Designing an antibody against a DUF1844 protein

The target was a DUF1844 domain-containing protein from Actinomycetota, possibly one domain of a longer chain. Its site was mostly helical, with nonpolar side chains interspersed among polar and acidic ones.

Target sequence: MEGKTGEPSAEEMLEAVRSMKVADLLLSTAATLAQLGFAKLDESTRDLEQARLAIEGMKALLSSLEEAVPAEVLRDFHQVVANLQLSYAKAVE

Starting antibody Fv: VH: QVQLVQSGAEVKKPGSSVKVSCKASGYTFSYSVINWVRQAPGQGLEWMGRVILIFGNTDYAEKFKKRVTITADKSTSTAYMELSSLRSEDTAVYYCARSLPVPDGKIYWGQGTLVTVSS VL: EIVLTQSPDFQSVTPKEKVTITCSANSAVYGFYWYQQKPDQSPKLWVHGATNLESGVPSRFSGSGSGTDFTLTINSLEAEDAATYYCHHNDLSSSTFGGGTKVEIK

The two are predicted to dock like this:
Amino acid sequence: MEGKTGEPSAEEMLEAVRSMKVADLLLSTAATLAQLGFAKLDESTRDLEQARLAIEGMKALLSSLEEAVPAEVLRDFHQVVANLQLSYAKAVE
Amino acid sequence: QVQLVQSGAEVKKPGSSVKVSCKASGYTFSYSVINWVRQAPGQGLEWMGRVILIFGNTDYAEKFKKRVTITADKSTSTAYMELSSLRSEDTAVYYCARSLPVPDGKIYWGQGTLVTVSS
Amino acid sequence: EIVLTQSPDFQSVTPKEKVTITCSANSAVYGFYWYQQKPDQSPKLWVHGATNLESGVPSRFSGSGSGTDFTLTINSLEAEDAATYYCHHNDLSSSTFGGGTKVEIK
């Protein structure tokens, strides 16, 4: 998420949305879900329901990005999903 | 595979500025995070800052925040780091390093650029 | 602000003995790396994702840990392993390096 500053006007917000590429938004969302997924699996901040939701959300977003982003980028994101899934399995044991 | 090629060594006087370039090859530049790291002689690795291309923002280490500017040009797949008000303590090898905006991804490094600051 | 504390700063170890290097973060980190740097050389990525050895890294090395506590282990020290090792965290929130651990052959 970009850092926040003062309140943007409605017009500034609309221009930001219009200039975004959909694939960039979807990947940035997947990256944020990865960060949250690890946080939700950490013992000190654990929330397994939210961790599972983050993992499933990432999987859905990455599925929609097939052929829209380079294969090596998707491969790296999928490796992170696999790591999150392994951590989730260990946490529910 | 990602490859990062940096500009050549520079010799600078105190008080001046240096701008180091880092050209990435490969079609992942727009999805990349370009980090800048330096190492002074006999010293450890210091993270200086980054540009996160997919978010369009930059982060700077507090130590360098007032003197470093990191930029990128997507059309040339090139990132830049400019360090101003140079001092002799800024003599170091400066590296760019490419990561992805996810934890646990691989990091690829440029070859390094020696910047020497002397009177 | 995340701080990585490596321990020890220095160790001198008899060949074939086990080396353990620790790196502790002051709060949880999720992208974690180890580097090896030999004298007069550039640092080399050694481990990514806390546990994944880079290509060409000998199997006597292992990385472990998650959250705040990470370990690099050399199961049986060889002469070529004498180097300085750095930990590094890199995620969406921040990036920083540990201070380094110099490993020498006794």
């Amino acid at each position: 998420m970009e850092g926040k500053t003062g309140e943007p006007s409605a017009e500034e917000m609309l221009e930001a949305v219009r200039s975004m590429k959909v694939a960039d938004l979807l990947l940035s969302t997947a990256a944020t879900l990865a960060q949250l997924g690890f946080a939700k699996l950490d013992e000190s901040t654990r929330d397994l329901e939210q961790a599972r939701l983050a993992i499933e959300g990432m999987k859905a977003l990455l599925s929609s990005l097939e052929e829209a982003v380079p294969a090596e980028v998707l491969r790296d994101f999928h490796q992170v999903v696999a790591n999150l899934q392994l951590s989730y399995a260990k946490a529910v044991e | 595979q990602v490859q990062l090629v940096q500009s050549g060594a520079e010799v600078k006087k105190p008080g001046s500025s240096v701008k180091v370039s880092c050209k990435a090859s490969g079609y992942t530049f727009s999805y990349s995070v370009i980090n800048w790291v330096r190492q002074a002689p006999g010293q450890g690795l210091e993270w200086m800052g980054r540009v996160i291309l997919i978010f369009g923002n930059t982060d700077y280490a507090e130590k360098f925040k007032k003197r470093v500017t990191i930029t990128a040009d997507k059309s040339t797949s090139t990132a830049y780091m400019e360090l101003s008000s140079l001092r002799s303590e800024d003599t170091a090898v400066y590296y760019c390093a490419r990561s992805l905006p996810v934890p646990d991804g691989k990091i690829y490094w440029g070859q390094g650029t020696l910047v020497t600051v002397s009177s | 602000e995340i701080v990585l504390t490596q321990s020890p700063d220095f160790q001198s170890v008899t060949p074939k003995e086990k080396v353990t290097i620790t790196c502790s973060a002051n709060s949880a980190v999720y992208g974690f790396y180890w580097y090896q740097q030999k004298p007069d050389q550039s640092p080399k990525l050694w481990v990514h994702g806390a546990t994944n050895l880079e290509s060409g890294v000998p199997s006597r090395f292992s990385g472990s840990g998650s959250g705040t506590d990470f370990t690099l282990t050399i199961n049986s020290l060889e002469a070529e392993d004498a180097a300085t090792y750095y930990c590094h965290h890199n995620d969406l929130s921040s990036s920083t390096f540990g201070g380094g651990t110099k490993v020498e052959i006794k």

All structures and binding effects described here were computed, not measured. Antibody residues are marked HC (heavy chain) or LC (light chain) and numbered sequentially along each chain; unmarked residues belong to the target. Each mutant was made from, and compared with, the best design so far, called the working design.

The first mutant combined HC P101T and LC D91V, in the two CDR3 loops. The proline had rested against A31, and the aspartate had hydrogen-bonded to Q35. The pair was predicted to weaken binding greatly, and the complex could not be modelled reliably. Valine cannot make that side-chain hydrogen bond, but either mutation could have been responsible.

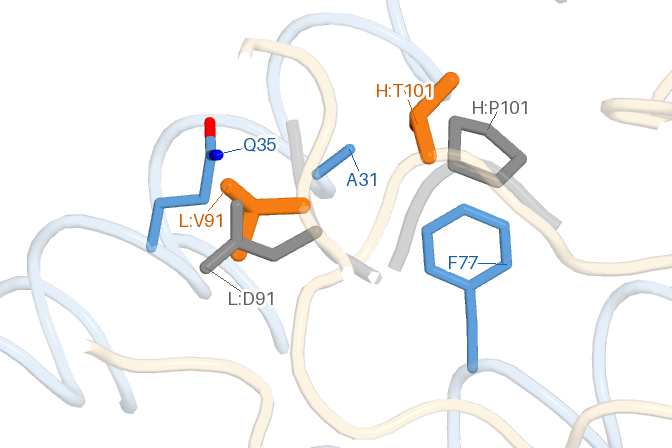
HC P101T and LC D91V near A31, Q35 and F77, with old side chains gray, new ones orange and target residues blue. The close-ups each come from a single predicted structure, whose polar contacts are dashed; some don't hold up in repeat predictions, and the text doesn't count them.

HC L100F, HC D104E and LC Y30W came next. The leucine had touched D76, the aspartate had hydrogen-bonded to N83, and the CDR-L1 tyrosine had lain against F38, A39 and D42. Together they were expected to reduce affinity. All those contacts survived, while the phenylalanine added V73 and F77 and the glutamate added F38. HC Y31 lost V69, but the contacts offered no clear explanation.

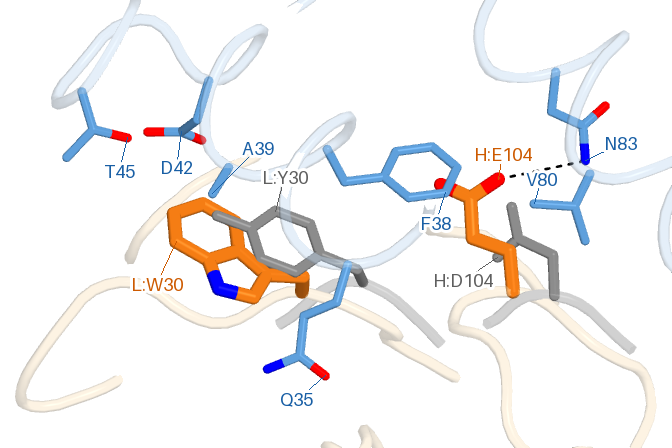
LC Y30W and HC D104E near F38, A39, D42 and N83.

HC Y31H and HC P103G replaced a CDR-H1 tyrosine covering L27, V69, P70 and V73 and a CDR-H3 proline touching F38. This was computed to be highly unfavorable, and no dependable binding geometry emerged. Histidine may have suited the nonpolar patch poorly, or glycine may have loosened the loop.

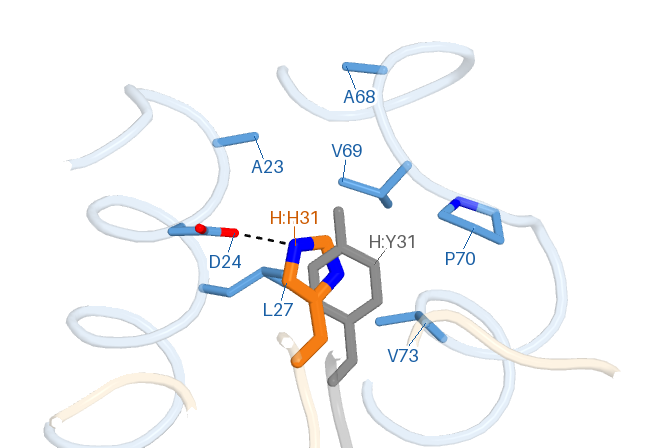
HC Y31H near L27, V69, P70 and V73.

HC Y31F removed just the hydroxyl from that tyrosine, while HC G56Y enlarged a CDR-H2 position with no lasting target contact. Binding was predicted to weaken. The phenylalanine kept L27 and V69 and reached D24, but left P70 and V73, suggesting a shifted ring. HC Y56 found no stable partner.

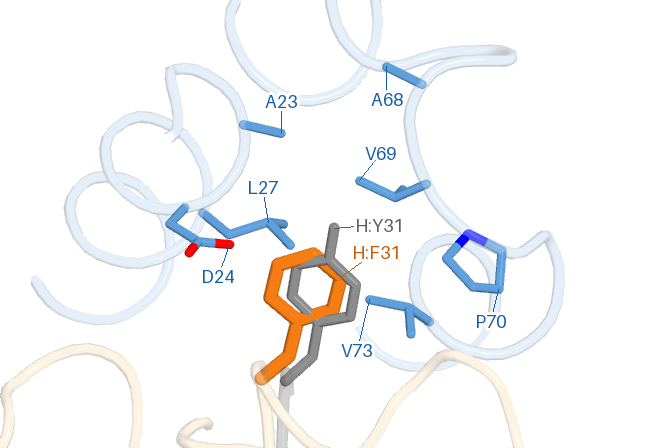
HC Y31F near D24, L27, V69, P70 and V73.

Another mutant joined HC F55G, HC V102P and LC L92A. The phenylalanine had touched S28, and the valine A31, F77 and V80. The leucine had met A31 and Q35, hydrogen-bonding to the latter through its backbone. Affinity was expected to fall sharply, and the antibody's placement was uncertain. Altering three hydrophobic contacts at once plausibly cost too much buried surface.

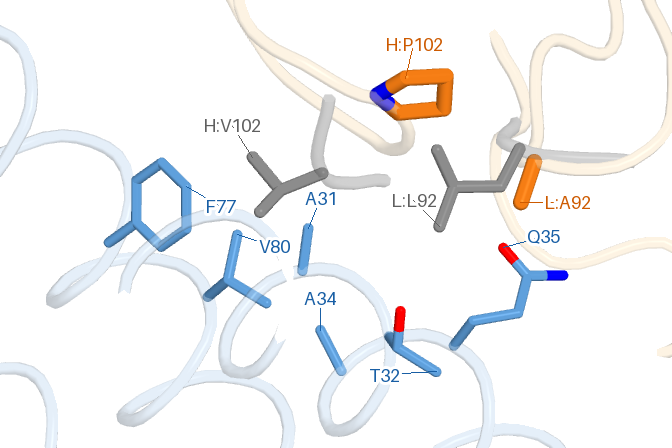
HC V102P and LC L92A near A31, Q35, F77 and V80, with the mutant laid onto the earlier design's pose.

HC T28D and LC D91N changed a threonine beside P70, E72 and V73 and the aspartate bonded to Q35. The combination was computed to be unfavorable, again without a trustworthy model of the complex. Repulsion between the new aspartate and E72 was one possible cause.

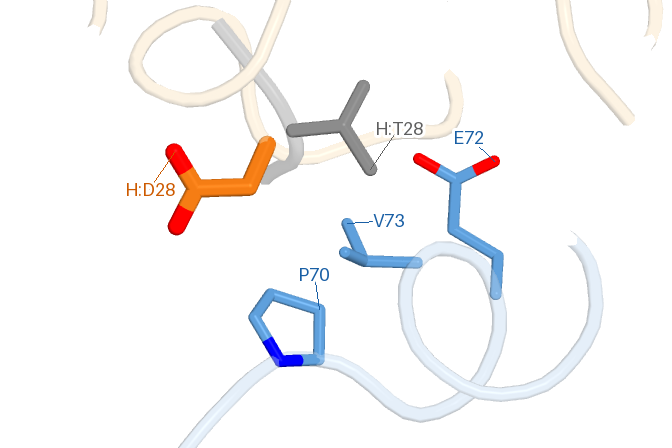
HC T28D near P70, E72 and V73.

HC Y31F, at the patch from L27 to V73, was then paired with HC G56L, at the glycine outside the contact area. The mutant was expected to reduce affinity. The ring touched D24, L27 and V73 but lost V69 and P70, and the leucine made no lasting contact. Both phenylalanine mutants covered the patch incompletely, although a cost from replacing the glycine could not be excluded.

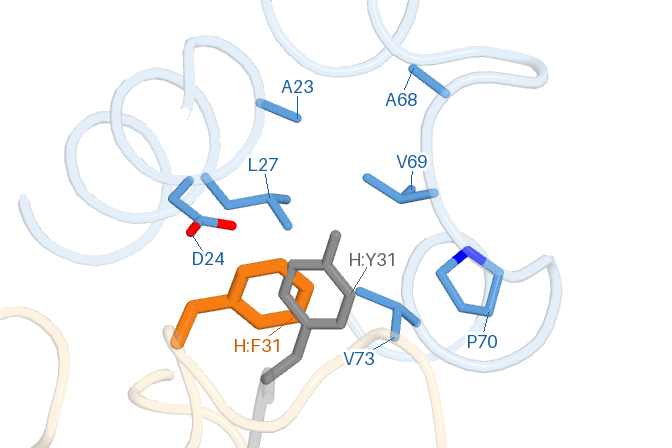
HC Y31F beside D24, L27, V69, P70 and V73.

HC Y27R alone replaced a CDR-H1 tyrosine lying against P70 and E72. It was predicted to strengthen binding, and the mutant became the working design. The arginine only grazed P70; elsewhere, HC P101 gained F77 and HC T28 lost P70. A positive charge near the acidic E72 may have helped, though this model showed no salt bridge.

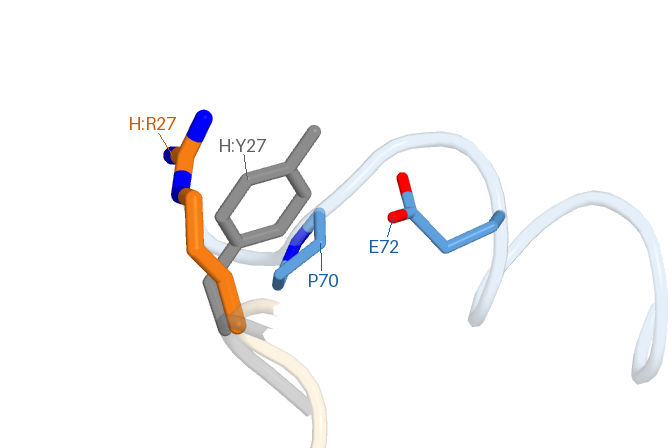
HC Y27R near P70 and E72.

LC Y30F, LC L92T and LC S93R altered the tyrosine at F38, A39 and D42, the leucine at A31 and Q35, and a serine skimming Q35. The set was computed to be unfavorable. The phenylalanine kept the same neighbors, and the arginine remained peripheral. The threonine added a hydrogen bond to Q35 but gave up A31, perhaps a poor exchange for nonpolar packing.

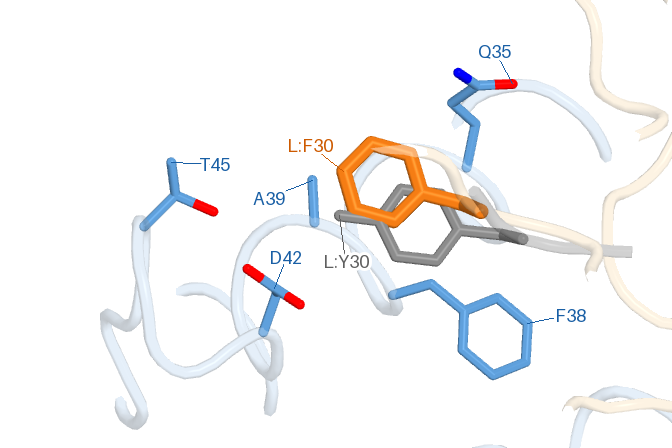
LC Y30F near F38, A39 and D42.

HC F55N and HC P101I replaced the phenylalanine at S28 and the proline now touching A31 and F77. They were expected to enhance affinity, and both entered the working design. The asparagine had no lasting contact, and the isoleucine kept only A31. However, HC L100 gained F77, LC L92 gained T32, and HC P103 moved from F38 to A31. The CDR3 loops may have settled more snugly, though neither mutation could be credited alone.

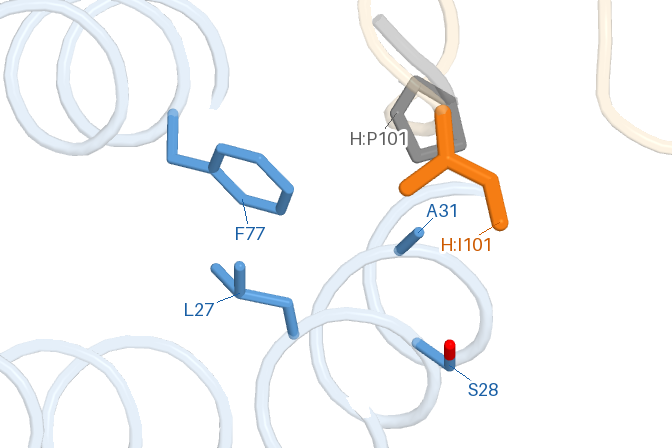
HC P101I near L27, S28, A31 and F77.

HC L100Y and LC Y30R followed. By then the leucine touched V73, D76 and F77, and the tyrosine hydrogen-bonded to D42 while contacting F38 and A39. A large loss of affinity was predicted. HC Y100 gained a hydrogen bond to E72 but left F77, and LC R30 retained only F38. HC V102 and HC P103 both lost A31, suggesting that the central packing had been disturbed.

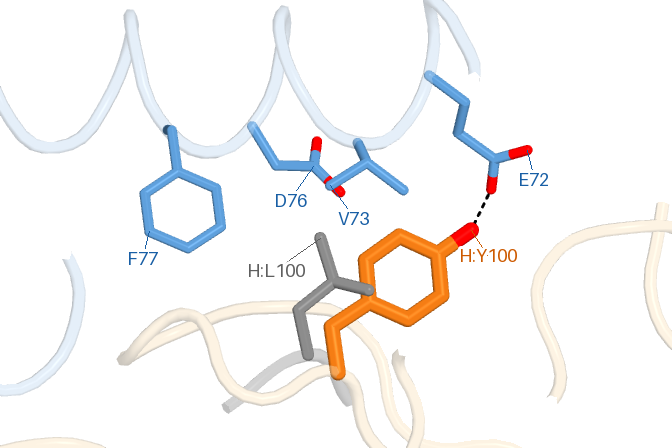
HC L100Y near E72, V73, D76 and F77.

HC I54N, HC G105S and LC S93T changed a CDR-H2 isoleucine against D24 and two residues that merely brushed V80 and Q35, respectively. This mutant was computed to be favorable and became the working design. The asparagine hydrogen-bonded to D24, HC I101 gained S28, and the other two positions stayed marginal. An amide probably suited the carboxylate better than a hydrocarbon did, but its effect was not isolated.

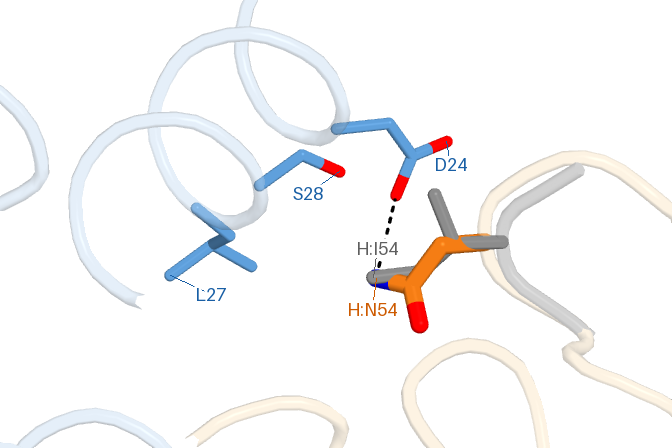
HC I54N near D24, L27 and S28.

HC Y31S shortened the side chain spanning L27, V69, P70 and V73. By itself, it was predicted to weaken binding greatly. Serine made only glancing contact with L27 and V73. Tyrosine's value therefore seemed to rest largely on a ring broad enough to cover the patch.

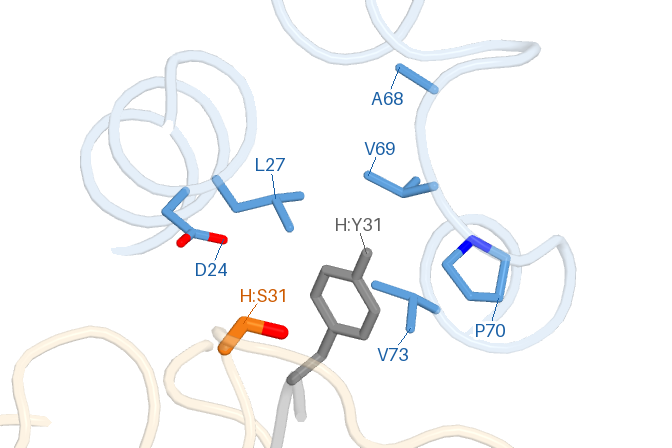
HC Y31S near L27, V69, P70 and V73.

HC R27F, HC V102I and LC Y30V were introduced together. The arginine by now formed a salt bridge with E72, the valine sat against A31, F77 and V80, and the tyrosine met F38, A39 and D42. The result was computed to be strongly unfavorable. The isoleucine added A34, but the salt bridge vanished, LC V30 touched only Q35 and F38, and HC N54 lost its hydrogen bond to D24. These losses probably outweighed the added packing.

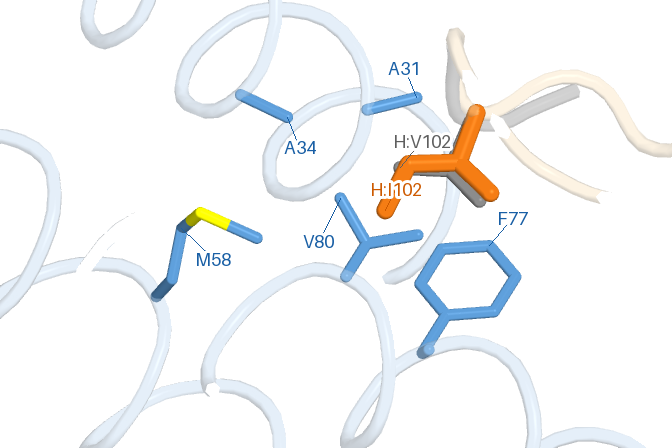
HC V102I near A31, A34, F77 and V80.

LC Y30R was also made alone, replacing the tyrosine that touched F38 and A39 and hydrogen-bonded to D42. It was expected to reduce affinity markedly. Arginine kept only F38 and formed no salt bridge with D42, and the bond between HC N54 and D24 disappeared. Opposite charge was apparently no substitute for a well-placed ring and hydroxyl.

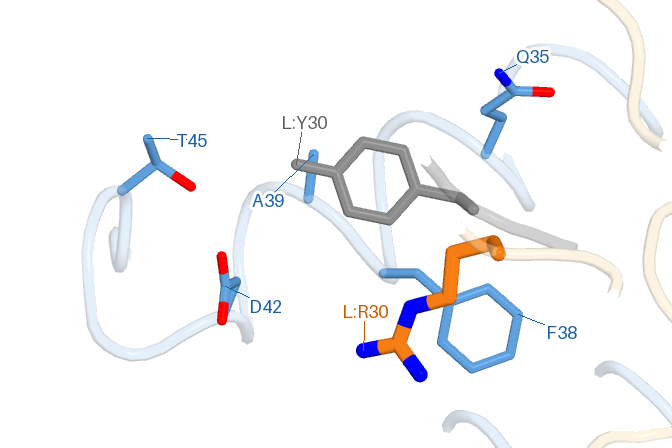
LC Y30R near F38, A39 and D42.

HC S105K lengthened a CDR-H3 residue that had scarcely reached V80. Binding was predicted to weaken greatly. The lysine touched D76 and V80 and hydrogen-bonded to Q79, but HC L100 lost V73 and F77, and HC P103 lost A31. The long side chain may have pushed the loop off its hydrophobic seat.

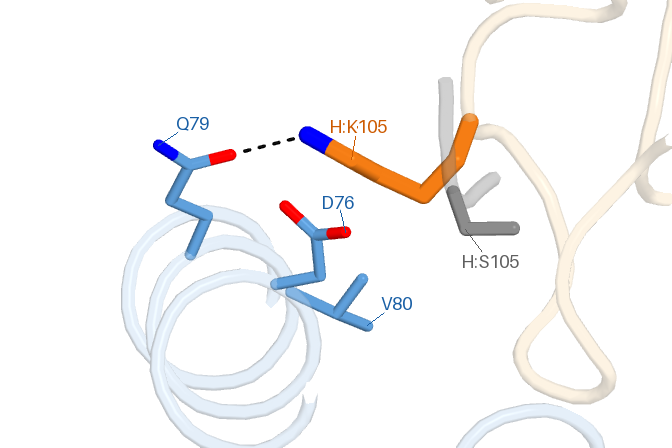
HC S105K near D76, Q79 and V80.

The best design overall carried HC Y27R, HC I54N, HC F55N, HC P101I, HC G105S and LC S93T. Its interface was modelled with confidence, and it was predicted to bind far more strongly than the starting antibody.

Final sequence: VH: QVQLVQSGAEVKKPGSSVKVSCKASGRTFSYSVINWVRQAPGQGLEWMGRVILNNGNTDYAEKFKKRVTITADKSTSTAYMELSSLRSEDTAVYYCARSLIVPDSKIYWGQGTLVTVSS VL: EIVLTQSPDFQSVTPKEKVTITCSANSAVYGFYWYQQKPDQSPKLWVHGATNLESGVPSRFSGSGSGTDFTLTINSLEAEDAATYYCHHNDLTSSTFGGGTKVEIK

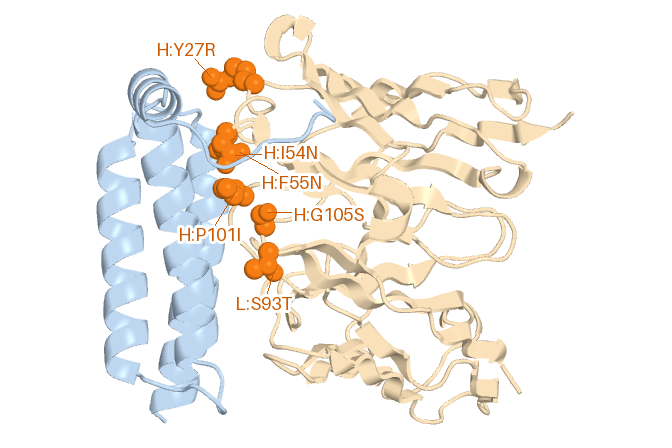
The final complex, with the target pale blue, the antibody pale orange and side chains that differ from the start as orange spheres.

The predictions favored a hydrophobic center, with HC L100, HC I101, HC V102, HC P103 and LC L92 covering A31, V73, F77 and V80 between them. Two tyrosines flanked it: HC Y31 over L27, V69, P70 and V73, and LC Y30 against F38 and A39 with a hydrogen bond to D42. At the acidic edges, the favored design placed arginine at HC 27 for E72 and asparagine at HC 54 for D24, while LC D91 and the backbone of LC L92 met Q35.

The predictions argued against replacing either tyrosine, especially with serine at HC 31 or arginine at LC 30, and against lysine at HC 105. With less certainty, because other mutations accompanied them, they disfavored aromatic rings at HC 100, bulk at HC 56, an acid at HC 28 and loss of the aspartate at LC 91. New contacts were generally not favored when they came at the expense of the central packing.